The target is a dinitrogenase iron-molybdenum cofactor biosynthesis domain-containing protein from Bacillales: MRSMIIALVLDHDENIVPIIDGTIVRIYDTESGKYQDYPNPALHLKEGRRGAVLRFAQEKGAAVFASPPKTFCELSYAKAQENHIQFCQLDGPITFDAFQELFNNGKILIKDHLPAQEIVPS

The starting design is a 76-residue minibinder: NYFYDYFSRLSEREQRRELRRVTRDPRFRREFGRYLQEAARESGSGRLSREERRFYYRMIRLFFEYYPEFFEFFRQ

Folding the sequences together gives this model.
Amino acid sequence: MRSMIIALVLDHDENIVPIIDGTIVRIYDTESGKYQDYPNPALHLKEGRRGAVLRFAQEKGAAVFASPPKTFCELSYAKAQENHIQFCQLDGPITFDAFQELFNNGKILIKDHLPAQEIVPS
Amino acid sequence: NYFYDYFSRLSEREQRRELRRVTRDPRFRREFGRYLQEAARESGSGRLSREERRFYYRMIRLFFEYYPEFFEFFRQ
Repeated sequence: MRSMIIALVLDHDENIVPIIDGTIVRIYDTESGKYQDYPNPALHLKEGRRGAVLRFAQEKGAAVFASPPKTFCELSYAKAQENHIQFCQLDGPITFDAFQELFNNGKILIKDHLPAQEIVPS
Repeated sequence: NYFYDYFSRLSEREQRRELRRVTRDPRFRREFGRYLQEAARESGSGRLSREERRFYYRMIRLFFEYYPEFFEFFRQ
């Protein structure tokens, strides 16, 4: 079992989605299996949304961010790397329950980099 | 819970109308905000059904439209 604090953004159906597409930020502690939910800071911002959510997640202790394609733009991705954030690279949206199952079975890739095609141009 | 029982039976349009009305009252804003904060904390305990979590997420989205200061409840 890998112990880490993972941030992820969920839509109304609890699908893990890009930062700007979701309603809540979930801070998930893989050791305890528990999590805390917060309103997504992007909901009330017109600019700097991805960076604000990244900073919020780090303030809550997250070192890993679950990242379906198009979660980060060039600026927020650079900031995440600067802050040594790792990524759970996802091929697309999946439910939190599916993510939790895959992670617990060692099937989630933890990476220091994301493919360039998954990064939104700034 | 009273907020869940009252709002969960409303359509989304009706929920939006009622939230717009009640968020004009600072006392309601604080009480409903506290309810949502507590529901967020309870979501990790596994005690909420999927329908209850889905309702709570919708209420957060709608509540933020009229009371964006709600985020400060979570910075503590």

The site has an acidic side, with target Asp13 and Glu14 in a loop, and a more hydrophobic stretch around target Tyr38, Pro39, Pro41, Leu43 and His44. The binder's third helix lies against the target strand bearing Tyr35 to Asp37, its fourth reaches from the acidic loop to Leu43, and its fifth brings three phenylalanines to the hydrophobic stretch. Every structure and outcome here is computed, and none is measured. Each mutant is made from the baseline, the best binder so far, and compared with it.

Suppose we can only afford mutants predicted to improve binding. Does Gly44 to Ala with Arg58 to Ile and Ile60 to Glu qualify? It doesn't; predicted binding goes down, and the binder finds no reliable pose. Binder Gly44 only grazes target Lys34 and Tyr35, and Arg58 has no lasting partner, but Ile60 rests on target Thr23 and Pro39. A charge against that largely nonpolar surface is the likeliest trouble, though the three mutations cannot be separated.

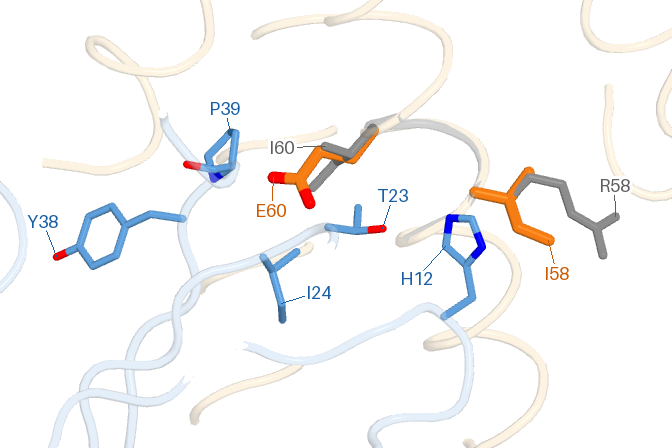
Ile60 to Glu and Arg58 to Ile, laid onto the baseline pose near target Thr23 and Pro39, with old side chains gray, new ones orange and target residues blue. The close-ups each come from a single predicted structure, whose polar contacts are dashed; a bond that most other predictions lack is treated as absent in the text.

Is it correct to say that Phe71 to Leu with Phe74 to Leu outperforms the baseline? No, it is predicted to underperform, and its placement becomes uncertain. Binder Phe71 lies against target Pro41, His44 and Phe56, while Phe74 covers target Tyr38 and Pro39. Leucine is still hydrophobic but lacks a flat face, so shape probably matters at one or both positions.

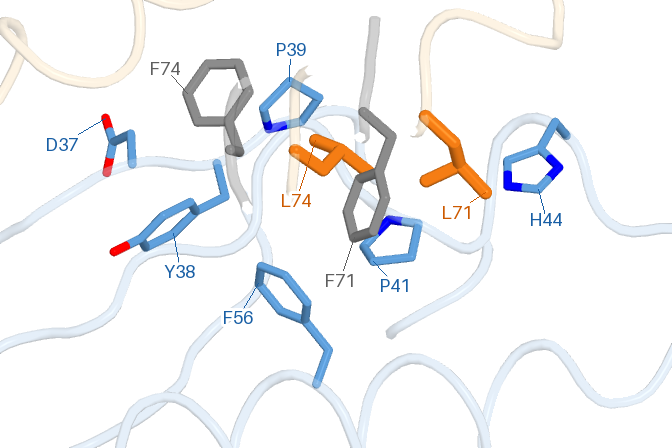
Phe71 to Leu and Phe74 to Leu, near target Tyr38, Pro39, Pro41, His44 and Phe56.

Any binding penalty from Ala40 to Val, Phe64 to His and Phe71 to Trp? None is predicted, and no bonus either. Binder Val40 stays on target Asp37 and adds a backbone hydrogen bond to target Gln36. His64 trades target Pro39 for His44 and hydrogen-bonds to the backbone of target Leu43. Trp71, however, keeps only target His44, and binder Arg75 loses its salt bridge to target Glu59. Gains and losses may simply cancel.

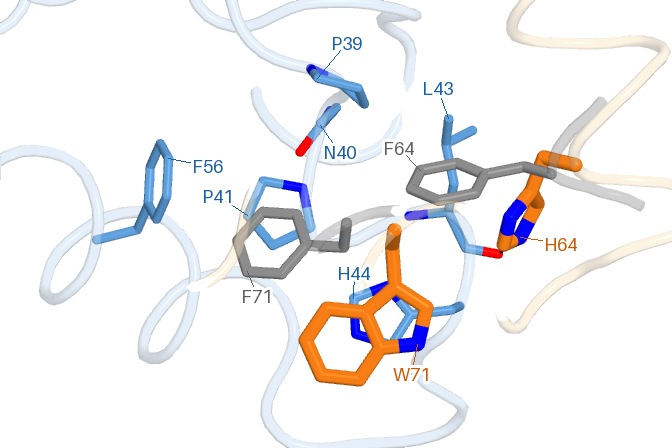
Phe71 to Trp and Phe64 to His, near target Pro39, Leu43, His44 and Phe56.

Does Ser43 to Arg with Phe71 to Gln earn a place in our budget? It doesn't; computed binding falls, with no dependable pose. Binder Ser43 hydrogen-bonds to target Tyr35 and Asp37, a close approach that a long arginine may not manage. Glutamine also removes the ring that meets target Pro41, His44 and Phe56. Either could be responsible.

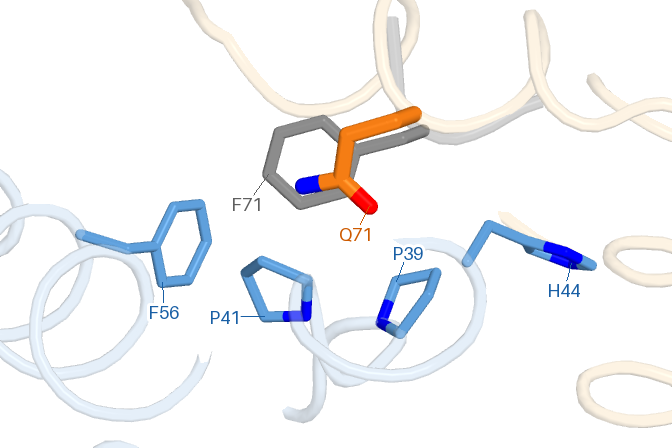
Phe71 to Gln, near target Pro39, Pro41, His44 and Phe56.

Can we say that Gly44 to Asn with Phe74 to Tyr beats the baseline? No, it is predicted to do worse, and the docking is again uncertain. Tyrosine adds only a hydroxyl, but that group may lack room or a partner where binder Phe74 meets target Tyr38 and Pro39. Alternatively, binder position 44, beside target Lys34 and Tyr35, may need the smallness or backbone freedom of glycine.

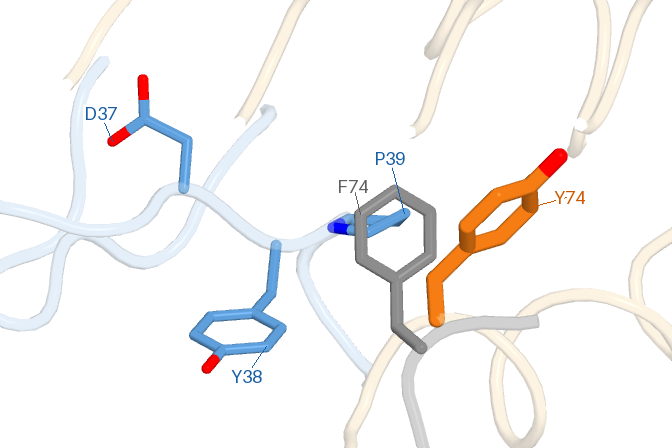
Phe74 to Tyr, laid onto the baseline pose near target Asp37, Tyr38 and Pro39.

Is there a binding penalty for Phe64 to Ser? None; the prediction is a bonus. Binder Phe64 touches target Pro39 and Leu43, whereas serine keeps only Leu43, and binder Phe71 now reaches target Pro39. Perhaps removing one bulky ring lets its neighbour settle onto the proline. Ser64 joins the baseline.

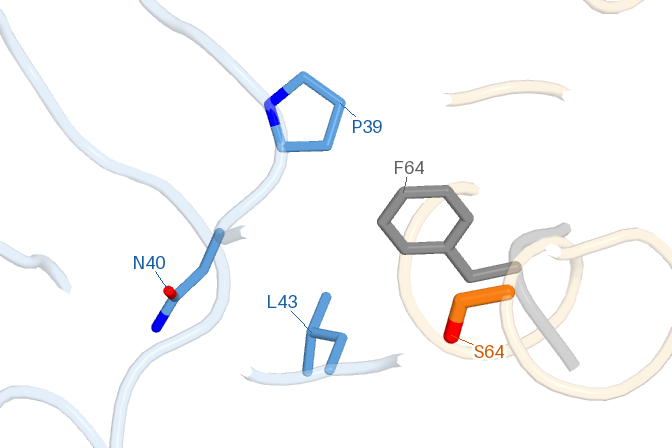
Phe64 to Ser, near target Pro39, Asn40 and Leu43.

Would Phe70 to Leu qualify as an improvement worth paying for? It wouldn't; predicted binding drops. Binder Phe70 leans on target Pro39, and leucine makes no persistent contact with the target. Aromatic faces stack well against proline rings, and the shorter, branched side chain apparently cannot stand in.

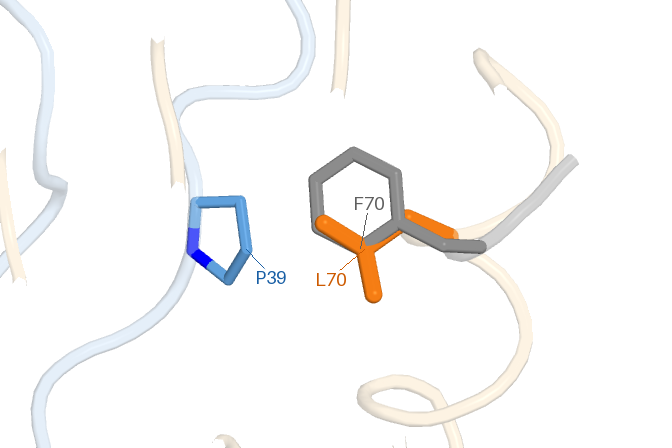
Phe70 to Leu, near target Pro39.

Is it fair to say that Ser45 to Arg with Phe71 to His outperforms the baseline? Yes, it is predicted to. Binder position 45 has no regular target contact before or after. His71 keeps target Pro39 and His44 while letting go of Pro41, and a smaller, more polar ring may suit this partly polar spot. Arginine could also help indirectly, so neither mutation gets sole credit. Both are carried forward.

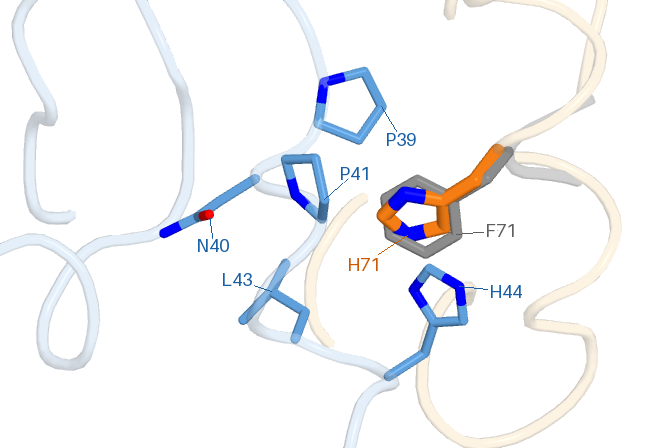
Phe71 to His, near target Pro39, Pro41 and His44.

Do Phe74 to Asp and Arg75 to His carry a penalty? Yes, a large predicted one, and no convincing pose remains. Binder Phe74 covers target Tyr38 and Pro39, with its backbone hydrogen-bonded to target Lys60. Arg75 lies against target Phe56 and pairs with target Glu59. The mutant swaps a hydrophobic ring for an acid and gives up a dependable positive charge, which probably undoes this end of the interface.

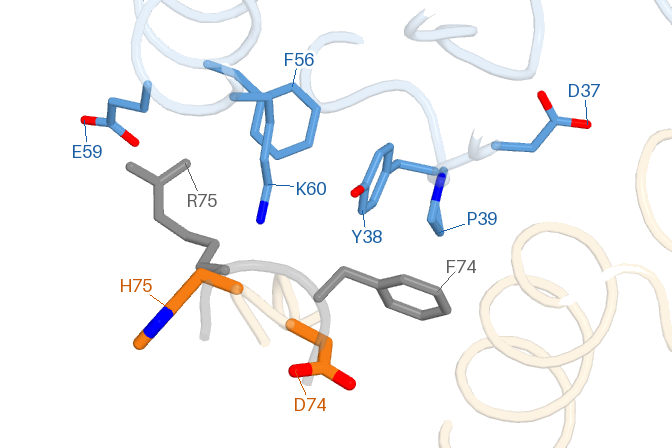
Phe74 to Asp and Arg75 to His, near target Tyr38, Pro39, Phe56, Glu59 and Lys60.

Does Gly33 to Ala make the budget? It doesn't; predicted binding falls sharply. Neither residue has a stable target contact, although binder Pro68, far along the chain, loses touch with target His44. The added methyl might disturb how the binder's helices fit together, but the contacts do not explain so large a drop.

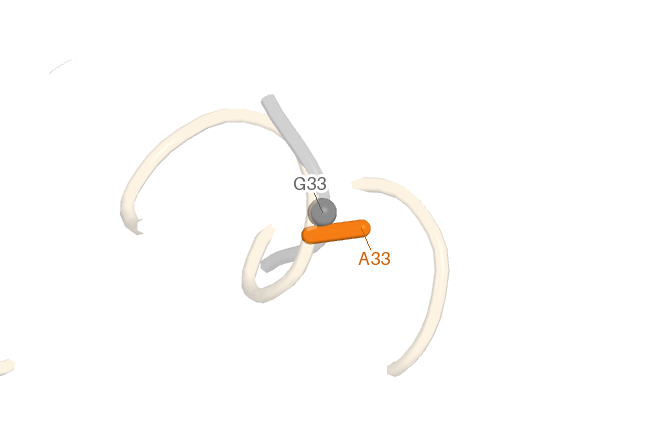
Gly33 to Ala, with no target residue close enough to be drawn.

Is it correct that Tyr57 to Arg with His71 to Glu outperforms the baseline? No, it is predicted to fall far short, with no trustworthy pose. Binder Tyr57 nestles against target His12, Glu14 and Ile24 and hydrogen-bonds to target Glu14 and Arg26. Arginine might pair with that glutamate, but it gives up the ring and brings a like charge toward target Arg26. Glu71 removes a second ring, the one on target Pro39 and His44, so the blame cannot be assigned.

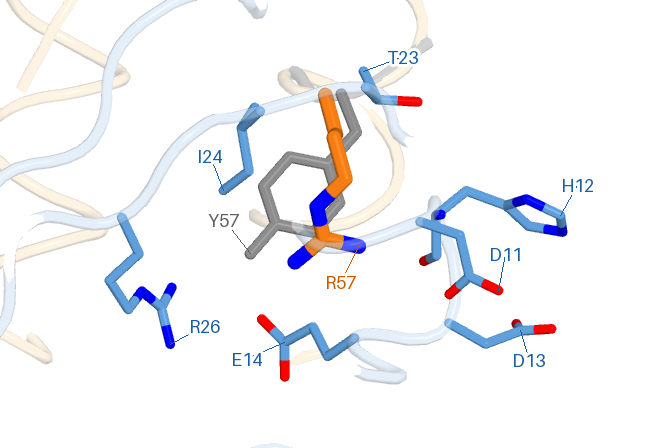
Tyr57 to Arg, laid onto the baseline pose near target His12, Glu14, Ile24 and Arg26.

Any binding cost to Tyr56 to Asn? Yes, a heavy one in the prediction. In this baseline, binder Tyr56 hydrogen-bonds to target Asp37, whereas asparagine holds on to nothing on the target. Its amide can donate hydrogen bonds too, but is probably too short to span the gap.

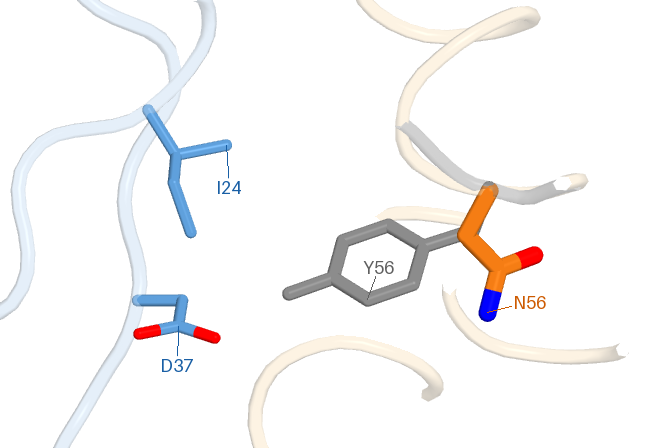
Tyr56 to Asn, near target Ile24 and Asp37.

Would we spend our budget on His71 to Glu alone? We wouldn't; computed binding goes down steeply. Glutamate keeps the contacts with target Pro39 and His44 and even adds a hydrogen bond to the latter, so the contacts alone do not account for this. Plausibly, partly burying a negative charge costs more than the bond repays. This mutation could by itself explain much of the earlier loss with Tyr57 to Arg.

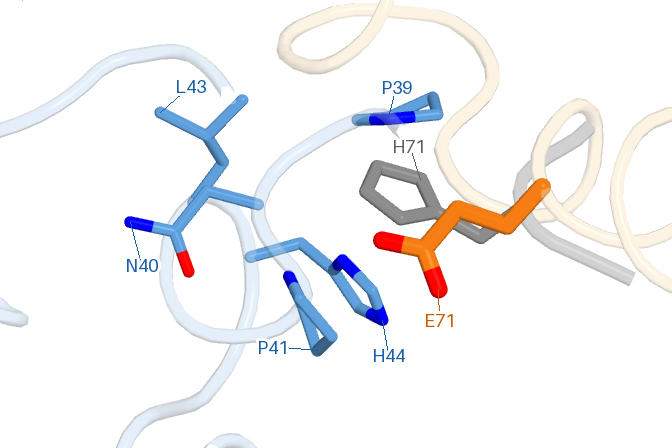
His71 to Glu, near target Pro39, Pro41 and His44.

Can we claim that Tyr2 to Pro, Asp5 to Asn and Val22 to Arg together outperform the baseline? We can, and by a wide predicted margin. These positions lie in the binder's first two helices and make no sustained target contact before or after, so contacts offer no explanation. A better-settled fold or more positive charge for an acidic site might contribute, but no mutation is isolated. All three enter the baseline.

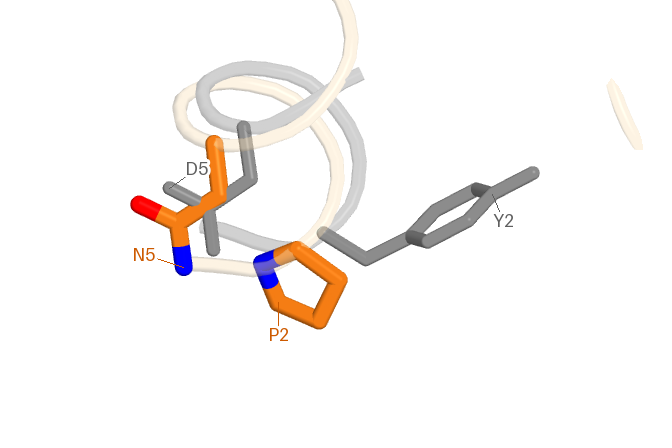
Tyr2 to Pro and Asp5 to Asn, with no target residue close enough to be drawn.

Is there a penalty for Ser43 to Glu, Tyr57 to Arg and His71 to Gln? Yes, a severe predicted penalty, and the binder has no clear placement. Three sets of hydrogen bonds are at stake: binder Ser43 with target Tyr35, binder Tyr57 with target Glu14 and Arg26, and binder His71, in this baseline, with target His44. Two rings also disappear, and Glu43 may be repelled by target Asp37. Any of these could contribute.

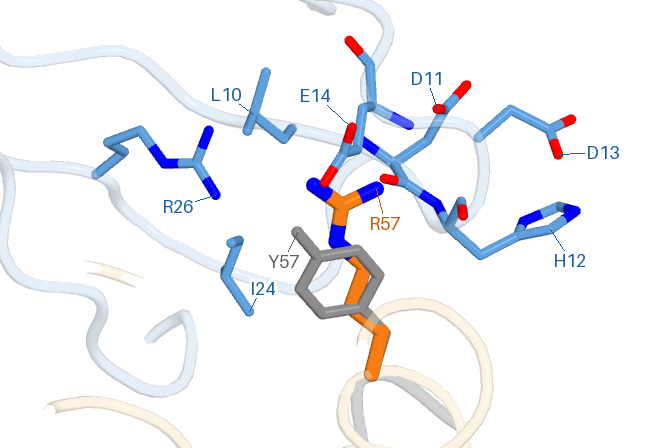
Tyr57 to Arg, laid onto the baseline pose near target His12, Asp13, Glu14, Ile24 and Arg26.

Does His71 to Ser qualify for our budget? It doesn't; predicted binding declines. Serine still touches target Pro39 but loses both the packing and the hydrogen bond with target His44. Binder Phe74 also loses its backbone hydrogen bond to target Lys60, suggesting that the ring at position 71 helps seat the fifth helix.

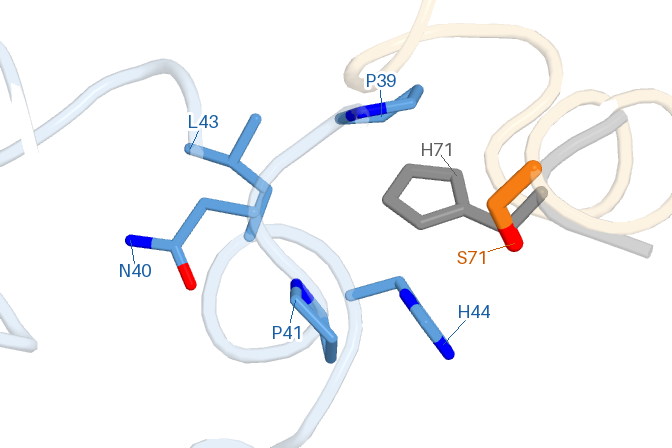
His71 to Ser, near target Pro39, Pro41 and His44.

The best design overall therefore carries Tyr2 to Pro, Asp5 to Asn, Val22 to Arg, Ser45 to Arg, Phe64 to Ser and Phe71 to His. It is predicted to bind far better than the start, with a confidently modelled interface: NPFYNYFSRLSEREQRRELRRRTRDPRFRREFGRYLQEAARESGRGRLSREERRFYYRMIRLFSEYYPEFHEFFRQ

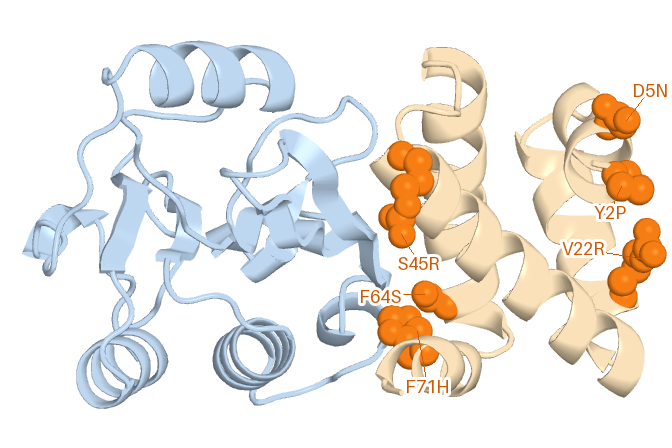
The whole final complex, with the target pale blue, the binder pale orange and side chains that differ from the start as orange spheres.

So what does this target want? Around target Tyr38, Pro39 and His44, the predictions favor binder rings: phenylalanine at 70, histidine at 71 and, on evidence from paired mutations, phenylalanine at 74. They favor a small serine over phenylalanine at binder position 64, and a tyrosine at 56 that reaches target Asp37.

The modelled interface also rests on binder Tyr57 between target Glu14 and Arg26, hydrophobic Ile60 on target Thr23 and Pro39, and compact Ser43 against target Tyr35, though none was changed alone. Binder arginines answer the acids, with Arg50 and Arg53 on target Glu14, Arg54 on target Asp13 and Arg75 on target Glu59.

The predictions argue against acidic side chains facing target Pro39, most clearly at binder position 71, and against shortening the side chains at 56, 70 and 71. Away from the interface, they favor keeping binder Gly33 and the combination of Pro2, Asn5 and Arg22, whose effects are large even though they make no steady contact with the target.